# Mutating a minibinder against chorismate mutase

This site on a clostridial chorismate mutase mixes greasy strand residues with charged side chains and exposed backbone. The chemical problem is to cover the former without stripping water from polar groups and leaving them unpartnered. Our binder is a helical protein of 65 residues. All structures and outcomes here are computed, and none has been tested experimentally.

Target: MRGIRGAISVEKNTRTAILENTSLLLKEMIANNKLSENDIISIFFTATDDLDEVYPAVAARQLGFADIPLLCYQEMKVKDSLEKCIRVLMFVDFDCALQEVKHVYLKKAKKLRPDLLNQENRLDKER

Starting binder: MLRTIRIVKARRRYLLDLYRRTGDADRVSREALASYYRFSRSIKNPKLRRYALRSAFRVLEEIHQ

Here is the predicted structure of the unmutated complex.
């Protein structure tokens, strides 16, 4: 089993913005890793405390993930950390013989992974 | 196959009952993750494995509320 990580920033603390950005992130994580719903075991969400209008997990229910356990947590408050941020840890069970997992960071959350270049280099060196 | 499903269901029932009796979310979470680890290593059939793994996370979801 593998963990796929993702994050996205949200422009406004509104139900619509939270759900639209969460749905975009989930869709990108699924597409980039070529997942079917049956590959997904569970999805964990975190949101910063400035995103409180709706649970991000509602976006996953709206995508039709009825049989997938979903958990939402509040992100620990850290000085100078990215505001209005939704993070995802997706637990998947699929054959990884074909490819490495692809983490997804969107919008302002791309700044959280300056090491995406280093992560790619590290995976290449560890082959 | 029916035996594995019975084991998974019995384990879920046991863990949820344990939580109801004790309120000990940390212990129940650790035992649910232990089940997850064992099922991921022992169940070869993919559909049955995913069912078992989801069942372990379902315990976490239920006690997290």
């Amino acid at each position: 089993m593998r963990g796929i990580r993702g994050a996205i920033s949200v422009e406004k603390n509104t139900r619509t913005a939270i759900l639209e950005n969460t749905s975009l992130l989930l869709k990108e994580m699924i597409a980039n890793n070529k997942l079917s719903e049956n590959d997904i075991i569970s999805i964990f969400f975190t949101a910063t405390d400035d995103l409180d209008e709706v649970y991000p997990a509602v976006a996953a229910r709206q995508l039709g993930f009825a049989d997938i356990p979903l958990l939402c947590y509040q992100e620990m408050k850290v000085k100078d950390s990215l505001e209005k941020c939704i993070r995802v840890l997706m637990f998947v069970d699929f054959d990884c013989a074909l490819q490495e997992v692809k983490h997804v960071y969107l919008k302002k959350a791309k700044k959280l992974r300056p090491d995406l270049l280093n992560q790619e280099n590290r995976l290449d060196k560890e082959r | 196959m029916l035996r594995t499903i019975r084991i998974v269901k019995a384990r879920r029932r046991y863990l949820l009952d344990l939580y109801r009796r004790t309120g000990d979310a940390d212990r129940v979470s650790r035992e649910a993750l232990a089940s997850y680890y064992r099922f991921s290593r022992s169940i070869k059939n993919p559909k049955l494995r995913r069912y078992a793994l989801r069942s372990a996370f379902r315990v976490l979801e239920e006690i997290h509320q």

Each mutant is built from, and compared with, the working design, meaning the best so far. Only improvements carry forward.

## H64Y

Q: His64, on binder helix 3, rests against target Leu71. Does H64Y make the binder stickier in the model?

A: No, about equally sticky. Tyrosine meets the same leucine, so either ring apparently serves.

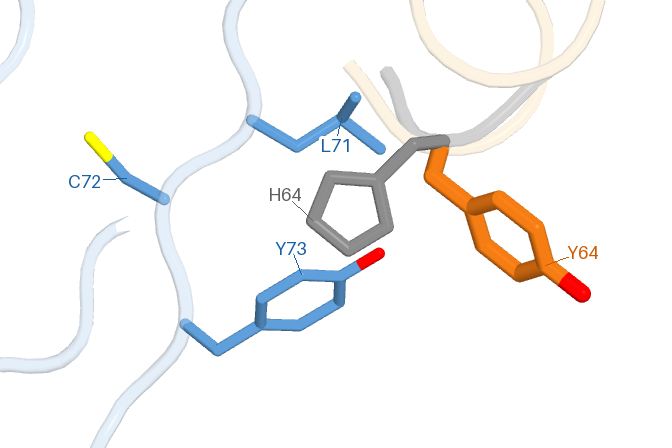
H64Y, with the old side chain gray, the new one orange, and target Leu71, Cys72 and Tyr73 blue. In every panel, a dashed line is a polar contact in that particular model; a bond that most other predictions lack is treated as absent in the text.

## R58K

Q: Binder Arg58, on helix 3, touches target Pro69, hydrogen-bonds to Asp67's backbone and lies near the target's like-charged Arg61. Does R58K affect predicted binding?

A: It doesn't appear to. Lysine keeps only the Pro69 contact, suggesting the hydrogen bond contributes little.

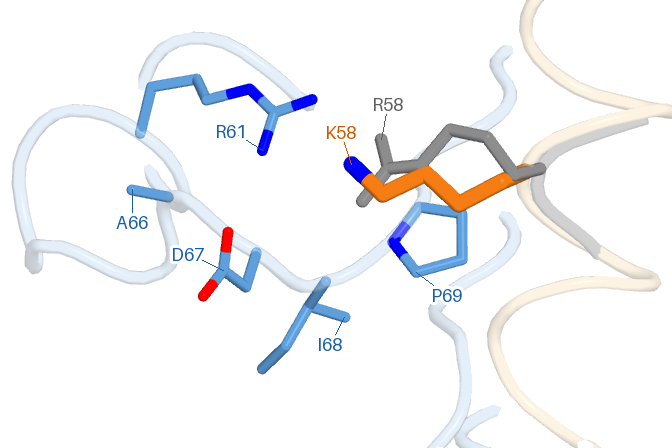
R58K beside target Arg61, Asp67 and Pro69.

## Y36F and L48I

Q: Binder Tyr36 (helix 2) and Leu48 (helix 3) make no lasting target contact. True or false: Y36F with L48I boosts predicted affinity.

A: False; it stays level. Neither conservative replacement engages the target.

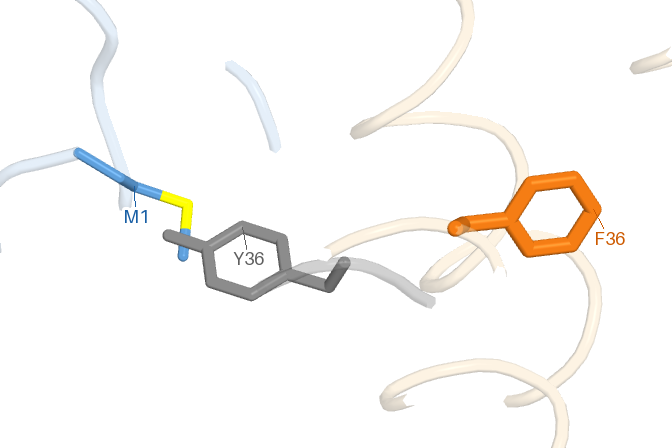
Y36F near target Met1.

## P46K

Q: Binder Pro46, early in helix 3, has no regular target partner. Is P46K predicted to be affinity-enhancing, affinity-reducing or affinity-neutral?

A: Affinity-enhancing in the model. Lysine packs against target Asp95 and forms a salt bridge, likely the source of the gain. P46K joins the working design.

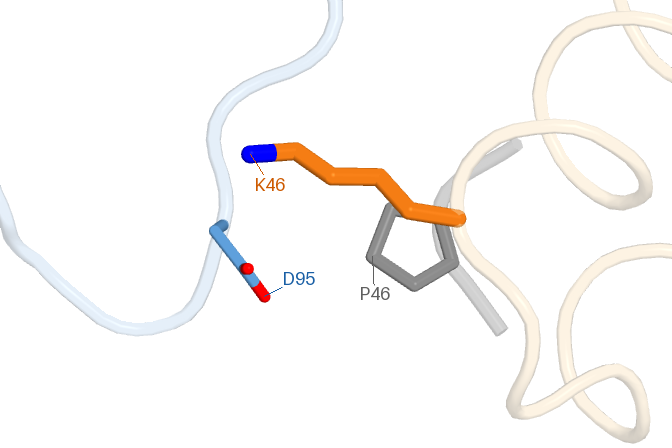
P46K beside target Asp95.

## R49S, R50N and H64D

Q: On helix 3, Arg49 salt-bridges target Asp93, Arg50 bridges target Asp39 and Asp93 while bonding to backbone, and His64 touches target Leu71. Do R49S, R50N and H64D make the binder stickier in the model?

A: No, it is predicted to be far less sticky, with no reliable placement. Losing positive charges and adding a negative one probably suits this acidic site poorly, though the effects cannot be separated.

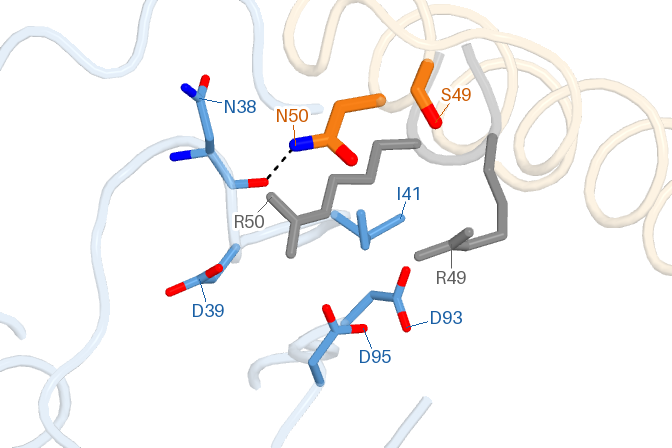
R49S and R50N near target Asp39, Ile41 and Asp93.

## R58W

Q: Binder Arg58 still contacts target Asp67 and Pro69. Tell me whether R58W affects predicted binding.

A: It doesn't appear to. Tryptophan preserves both the backbone hydrogen bond and the proline contact but finds no new partner.

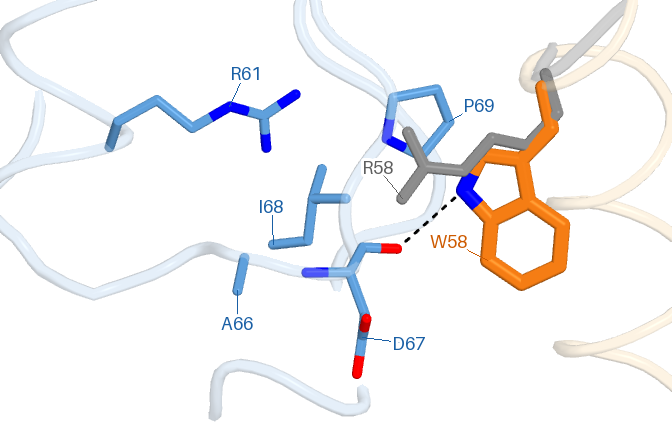
R58W beside target Asp67, Ile68 and Pro69.

## R58M and H64Q

Q: Binder Arg58 meets target Asp67 and Pro69, and His64 meets target Leu71. True or false: R58M with H64Q raises computed affinity.

A: False; it stays level. Both packing contacts survive. Methionine loses the Asp67 bond while glutamine gains one to target Cys72's backbone, so the changes may be minor or may cancel.

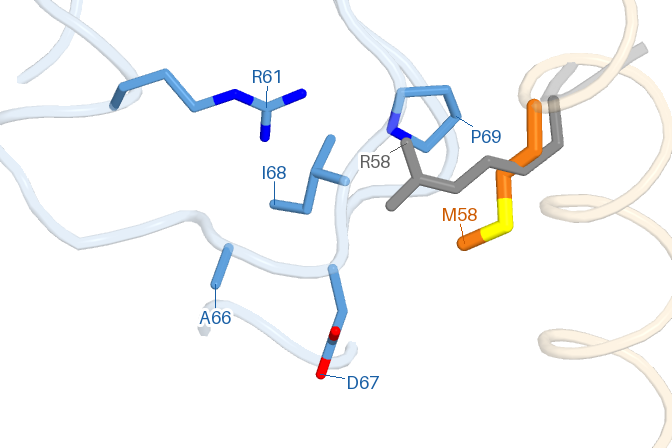
R58M beside target Asp67 and Pro69.

## F57L

Q: Phe57, midway along helix 3, nestles among target Met1, Ile41, Ser42, Phe44, Pro69 and Phe91. Categorise F57L: does it enhance, reduce or preserve predicted affinity?

A: It reduces it. Leucine reaches only Pro69, and binder Arg50 loses several polar contacts, although Lys46 and Arg54 gain contacts. The smaller side chain probably underfills this largely hydrophobic patch.

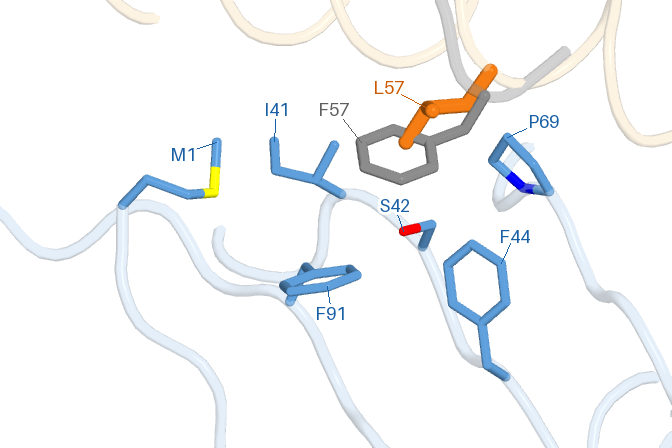
F57L among target Ile41, Phe44, Pro69 and Phe91.

## K46R, L53M and R54Y

Q: On helix 3, Lys46 pairs with target Asp95 and Leu53 touches target Ile41. Binder Arg54 bonds to the target backbone at Glu37 and Ile40 and leans on Ile41 and Pro69. Do K46R, L53M and R54Y make the modelled binder stickier?

A: No, far less sticky by prediction, and no convincing complex forms. Tyrosine may fail to replace arginine's backbone bonds, but any of these mutations could be responsible.

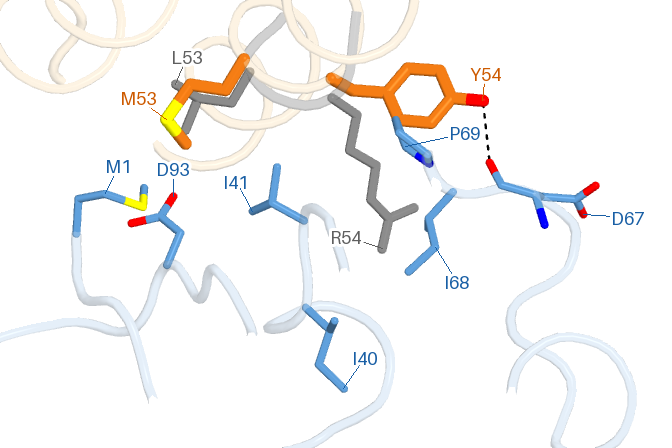
R54Y and L53M near target Ile40, Ile41 and Pro69.

## L53T and F57L

Q: Binder Leu53 touches target Ile41, part of the patch that Phe57 covers. Does L53T with F57L affect predicted binding?

A: It seems to: modelled binding weakens greatly, leaving the binder's position uncertain. F57L alone does less harm, so the shorter, more polar threonine probably erodes the hydrophobic contact further.

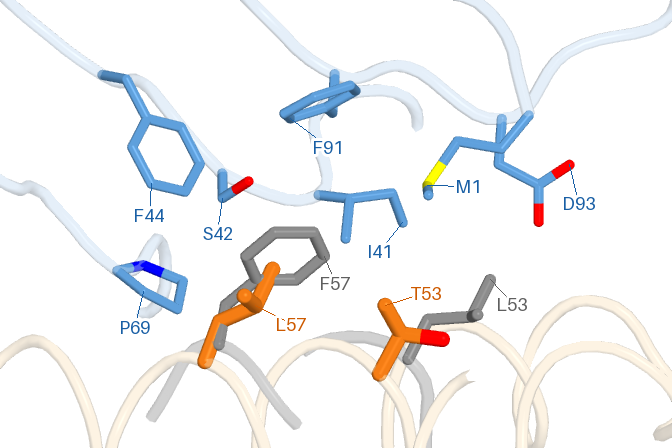
L53T and F57L near target Ile41, Phe44 and Phe91.

## K47E, R54Q and E61R

Q: On helix 3, Lys47 has no consistent partner, and Arg54 bonds to target Glu37 and Ile40. Binder Glu61 salt-bridges the target's Arg61, bonds to its Leu70 backbone and touches its Pro69 and Leu71. True or false: K47E, R54Q and E61R boost predicted affinity.

A: True, it goes up, and all three carry forward. Gln54 bonds to target Ile41's backbone, while binder Arg50 takes over the Glu37 and Ile40 bonds, releasing Asp39 and Asp93. Lys46 picks up target Asp39, and binder Arg61 keeps only Leu71. This reshuffling may outweigh the lost salt bridges, but no single mutation can be credited.

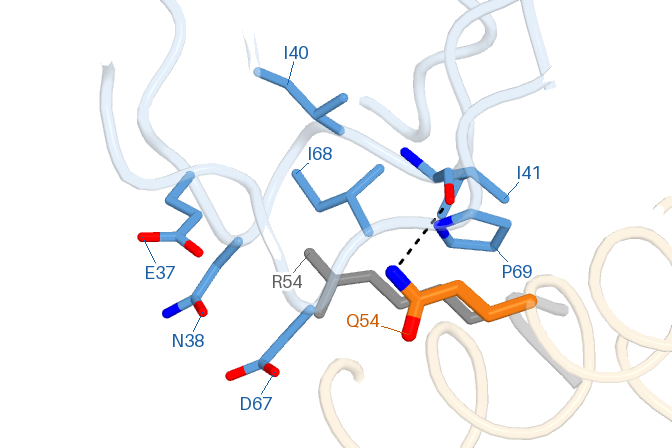
R54Q beside target Glu37, Ile40 and Ile41.

## R50W

Q: Binder Arg50 now bonds to the target backbone at Glu37, Asn38 and Ile40. Is R50W expected to be affinity-enhancing, affinity-reducing or affinity-neutral?

A: Strongly affinity-reducing in the model, which finds no trustworthy arrangement. A rigid indole presumably cannot reproduce arginine's fan of hydrogen bond donors.

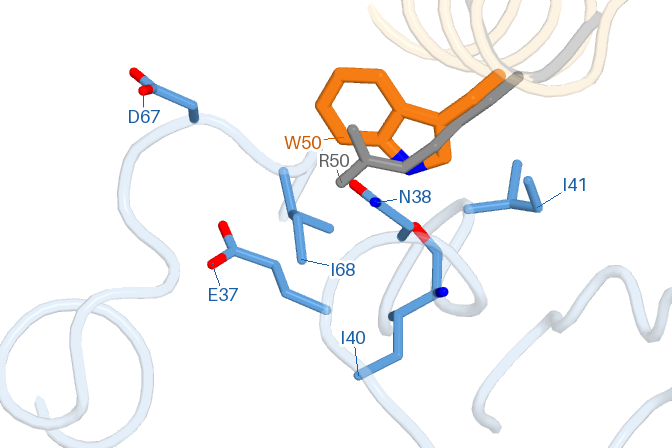
R50W laid onto the earlier pose, near target Glu37, Asn38 and Ile40.

## R49N, L53M and Q65L

Q: Arg49 bridges target Asp93 and Asp95, Leu53 touches target Met1 and Ile41, and the binder's terminal Gln65 bonds to target Cys72's backbone. Do R49N, L53M and Q65L make the modelled binder stickier?

A: No, it is predicted to be much less sticky and cannot be placed with confidence. Lost salt bridges are a plausible cause, though not an isolated one.

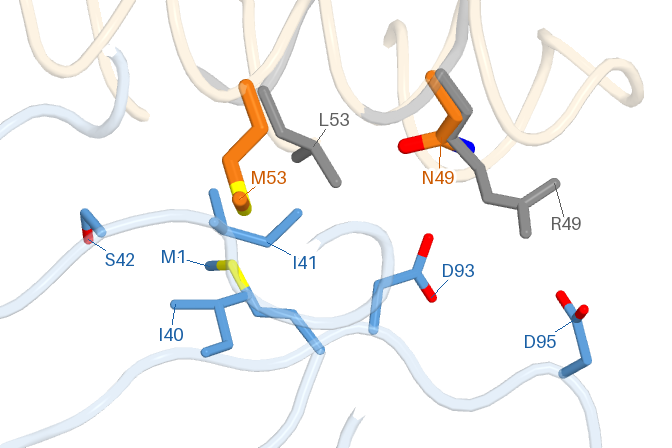
R49N and L53M laid onto the earlier pose, near target Ile41, Asp93 and Asp95.

## R49E and R50K

Q: Binder Arg49 pairs with the target's aspartates, and Arg50 holds the target backbone. Tell me whether R49E with R50K affects predicted binding.

A: It seems to: computed binding weakens sharply, with no dependable docking. Glutamate likely repels the aspartates, and lysine may not span arginine's backbone partners.

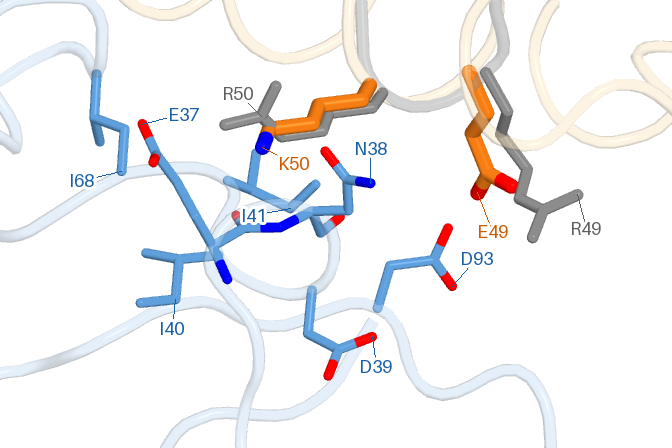
R49E and R50K laid onto the earlier pose, near target Glu37, Ile40 and Asp93.

## K46P

Q: Binder Lys46 bridges target Asp39 and Asp95. True or false: K46P would boost predicted affinity.

A: False; it falls steeply, and the bound arrangement becomes uncertain. Proline cannot form either bridge. The starting binder docks with proline here, so the intervening mutations seem to have increased reliance on lysine.

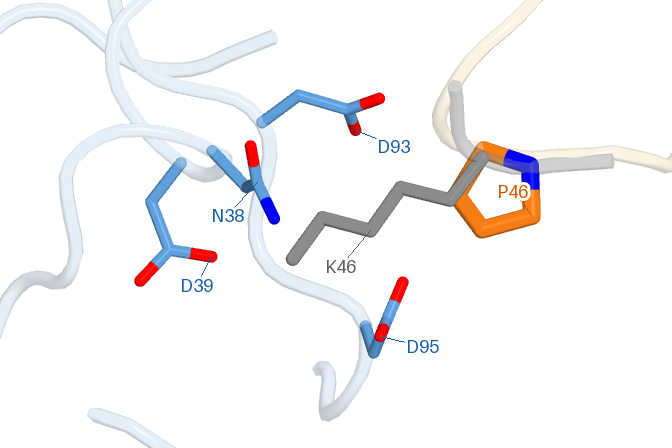
K46P laid onto the earlier pose, near target Asp39 and Asp95.

## R58W, revisited

Q: Binder Arg58 bonds to target Asp67's backbone and touches Pro69. In the present working design, does R58W enhance, reduce or preserve predicted affinity?

A: It enhances it, and is kept. Tryptophan lies across target Asp67, Ile68 and Pro69, although binder Arg61 now approaches the like-charged target Arg61. Since the same mutation is neutral earlier, the changed neighbours at binder positions 54 and 61 may permit this broader packing.

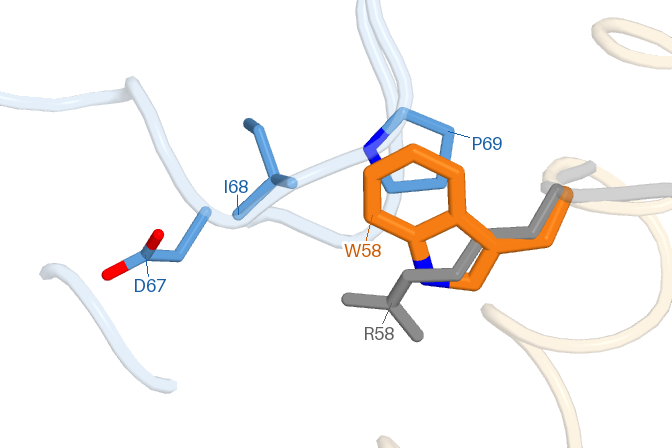
R58W beside target Asp67, Ile68 and Pro69.

## D26N and A52V

Q: Binder Asp26 (helix 2) and Ala52 (helix 3) lack persistent target contacts. Do D26N and A52V make the binder stickier in the model?

A: Yes, it is predicted to be stickier, and both are kept. Neither new residue engages the target, so contacts do not explain the gain.

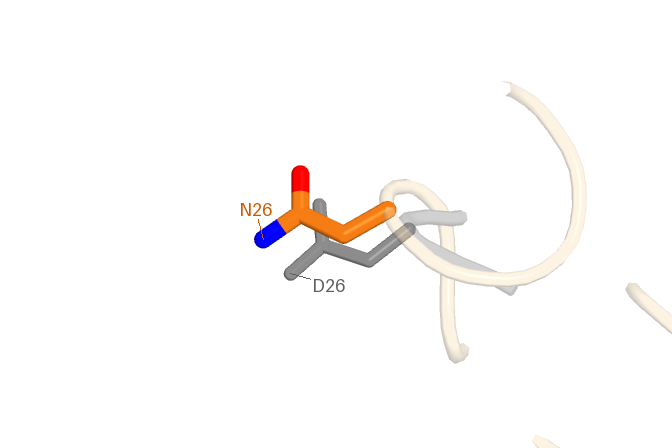
D26N, with no target residue close enough to draw.

## R50S and Q65M

Q: Binder Arg50 bonds to the target backbone at Glu37 and Ile40, as Gln65 does at target Cys72. Does R50S with Q65M affect predicted binding?

A: It seems to: modelled binding weakens severely, and no credible complex emerges. Serine is probably too short, and methionine lacks glutamine's amide. Either loss could contribute.

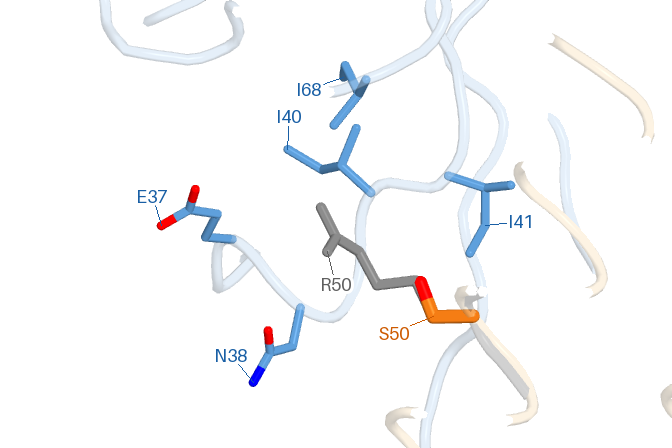
R50S laid onto the earlier pose, near target Glu37, Asn38 and Ile40.

## What this target wants

The best design carries D26N, P46K, K47E, A52V, R54Q, R58W and E61R, and is predicted to bind far better than the start.

Final binder: MLRTIRIVKARRRYLLDLYRRTGDANRVSREALASYYRFSRSIKNKELRRYVLQSAFWVLREIHQ

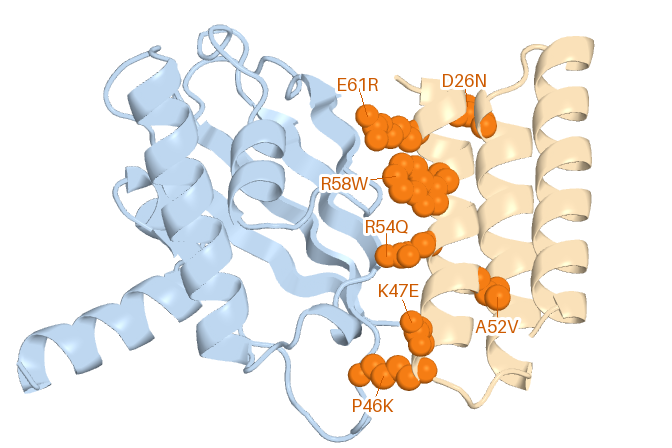
The final complex, with the target pale blue, the binder pale orange and changed side chains as orange spheres.

The predictions favor an interface carried by helix 3, with positive side chains at its beginning: Lys46 for target Asp39 and Arg49 for target Asp93. Arg50 supplies long-reaching donors to the target backbone, and every mutant replacing it fares far worse. Arg49 changes only alongside other residues, so its importance is less certain.

Mid-helix, the predictions favor aromatic Phe57 on the patch around target Ile41, Phe44 and Phe91, supported by hydrophobic Leu53. Gln54 offers an amide to the target backbone, and Trp58 covers the target's Asp67 to Pro69 loop, though it helps only in the later setting. Binder position 64 is more forgiving, accepting tyrosine or glutamine.

The modelled results argue against shrinking the hydrophobic centre, replacing Arg50, or removing positive charge opposite the target's aspartates. They also favor retesting a neutral mutation once its neighbours have changed.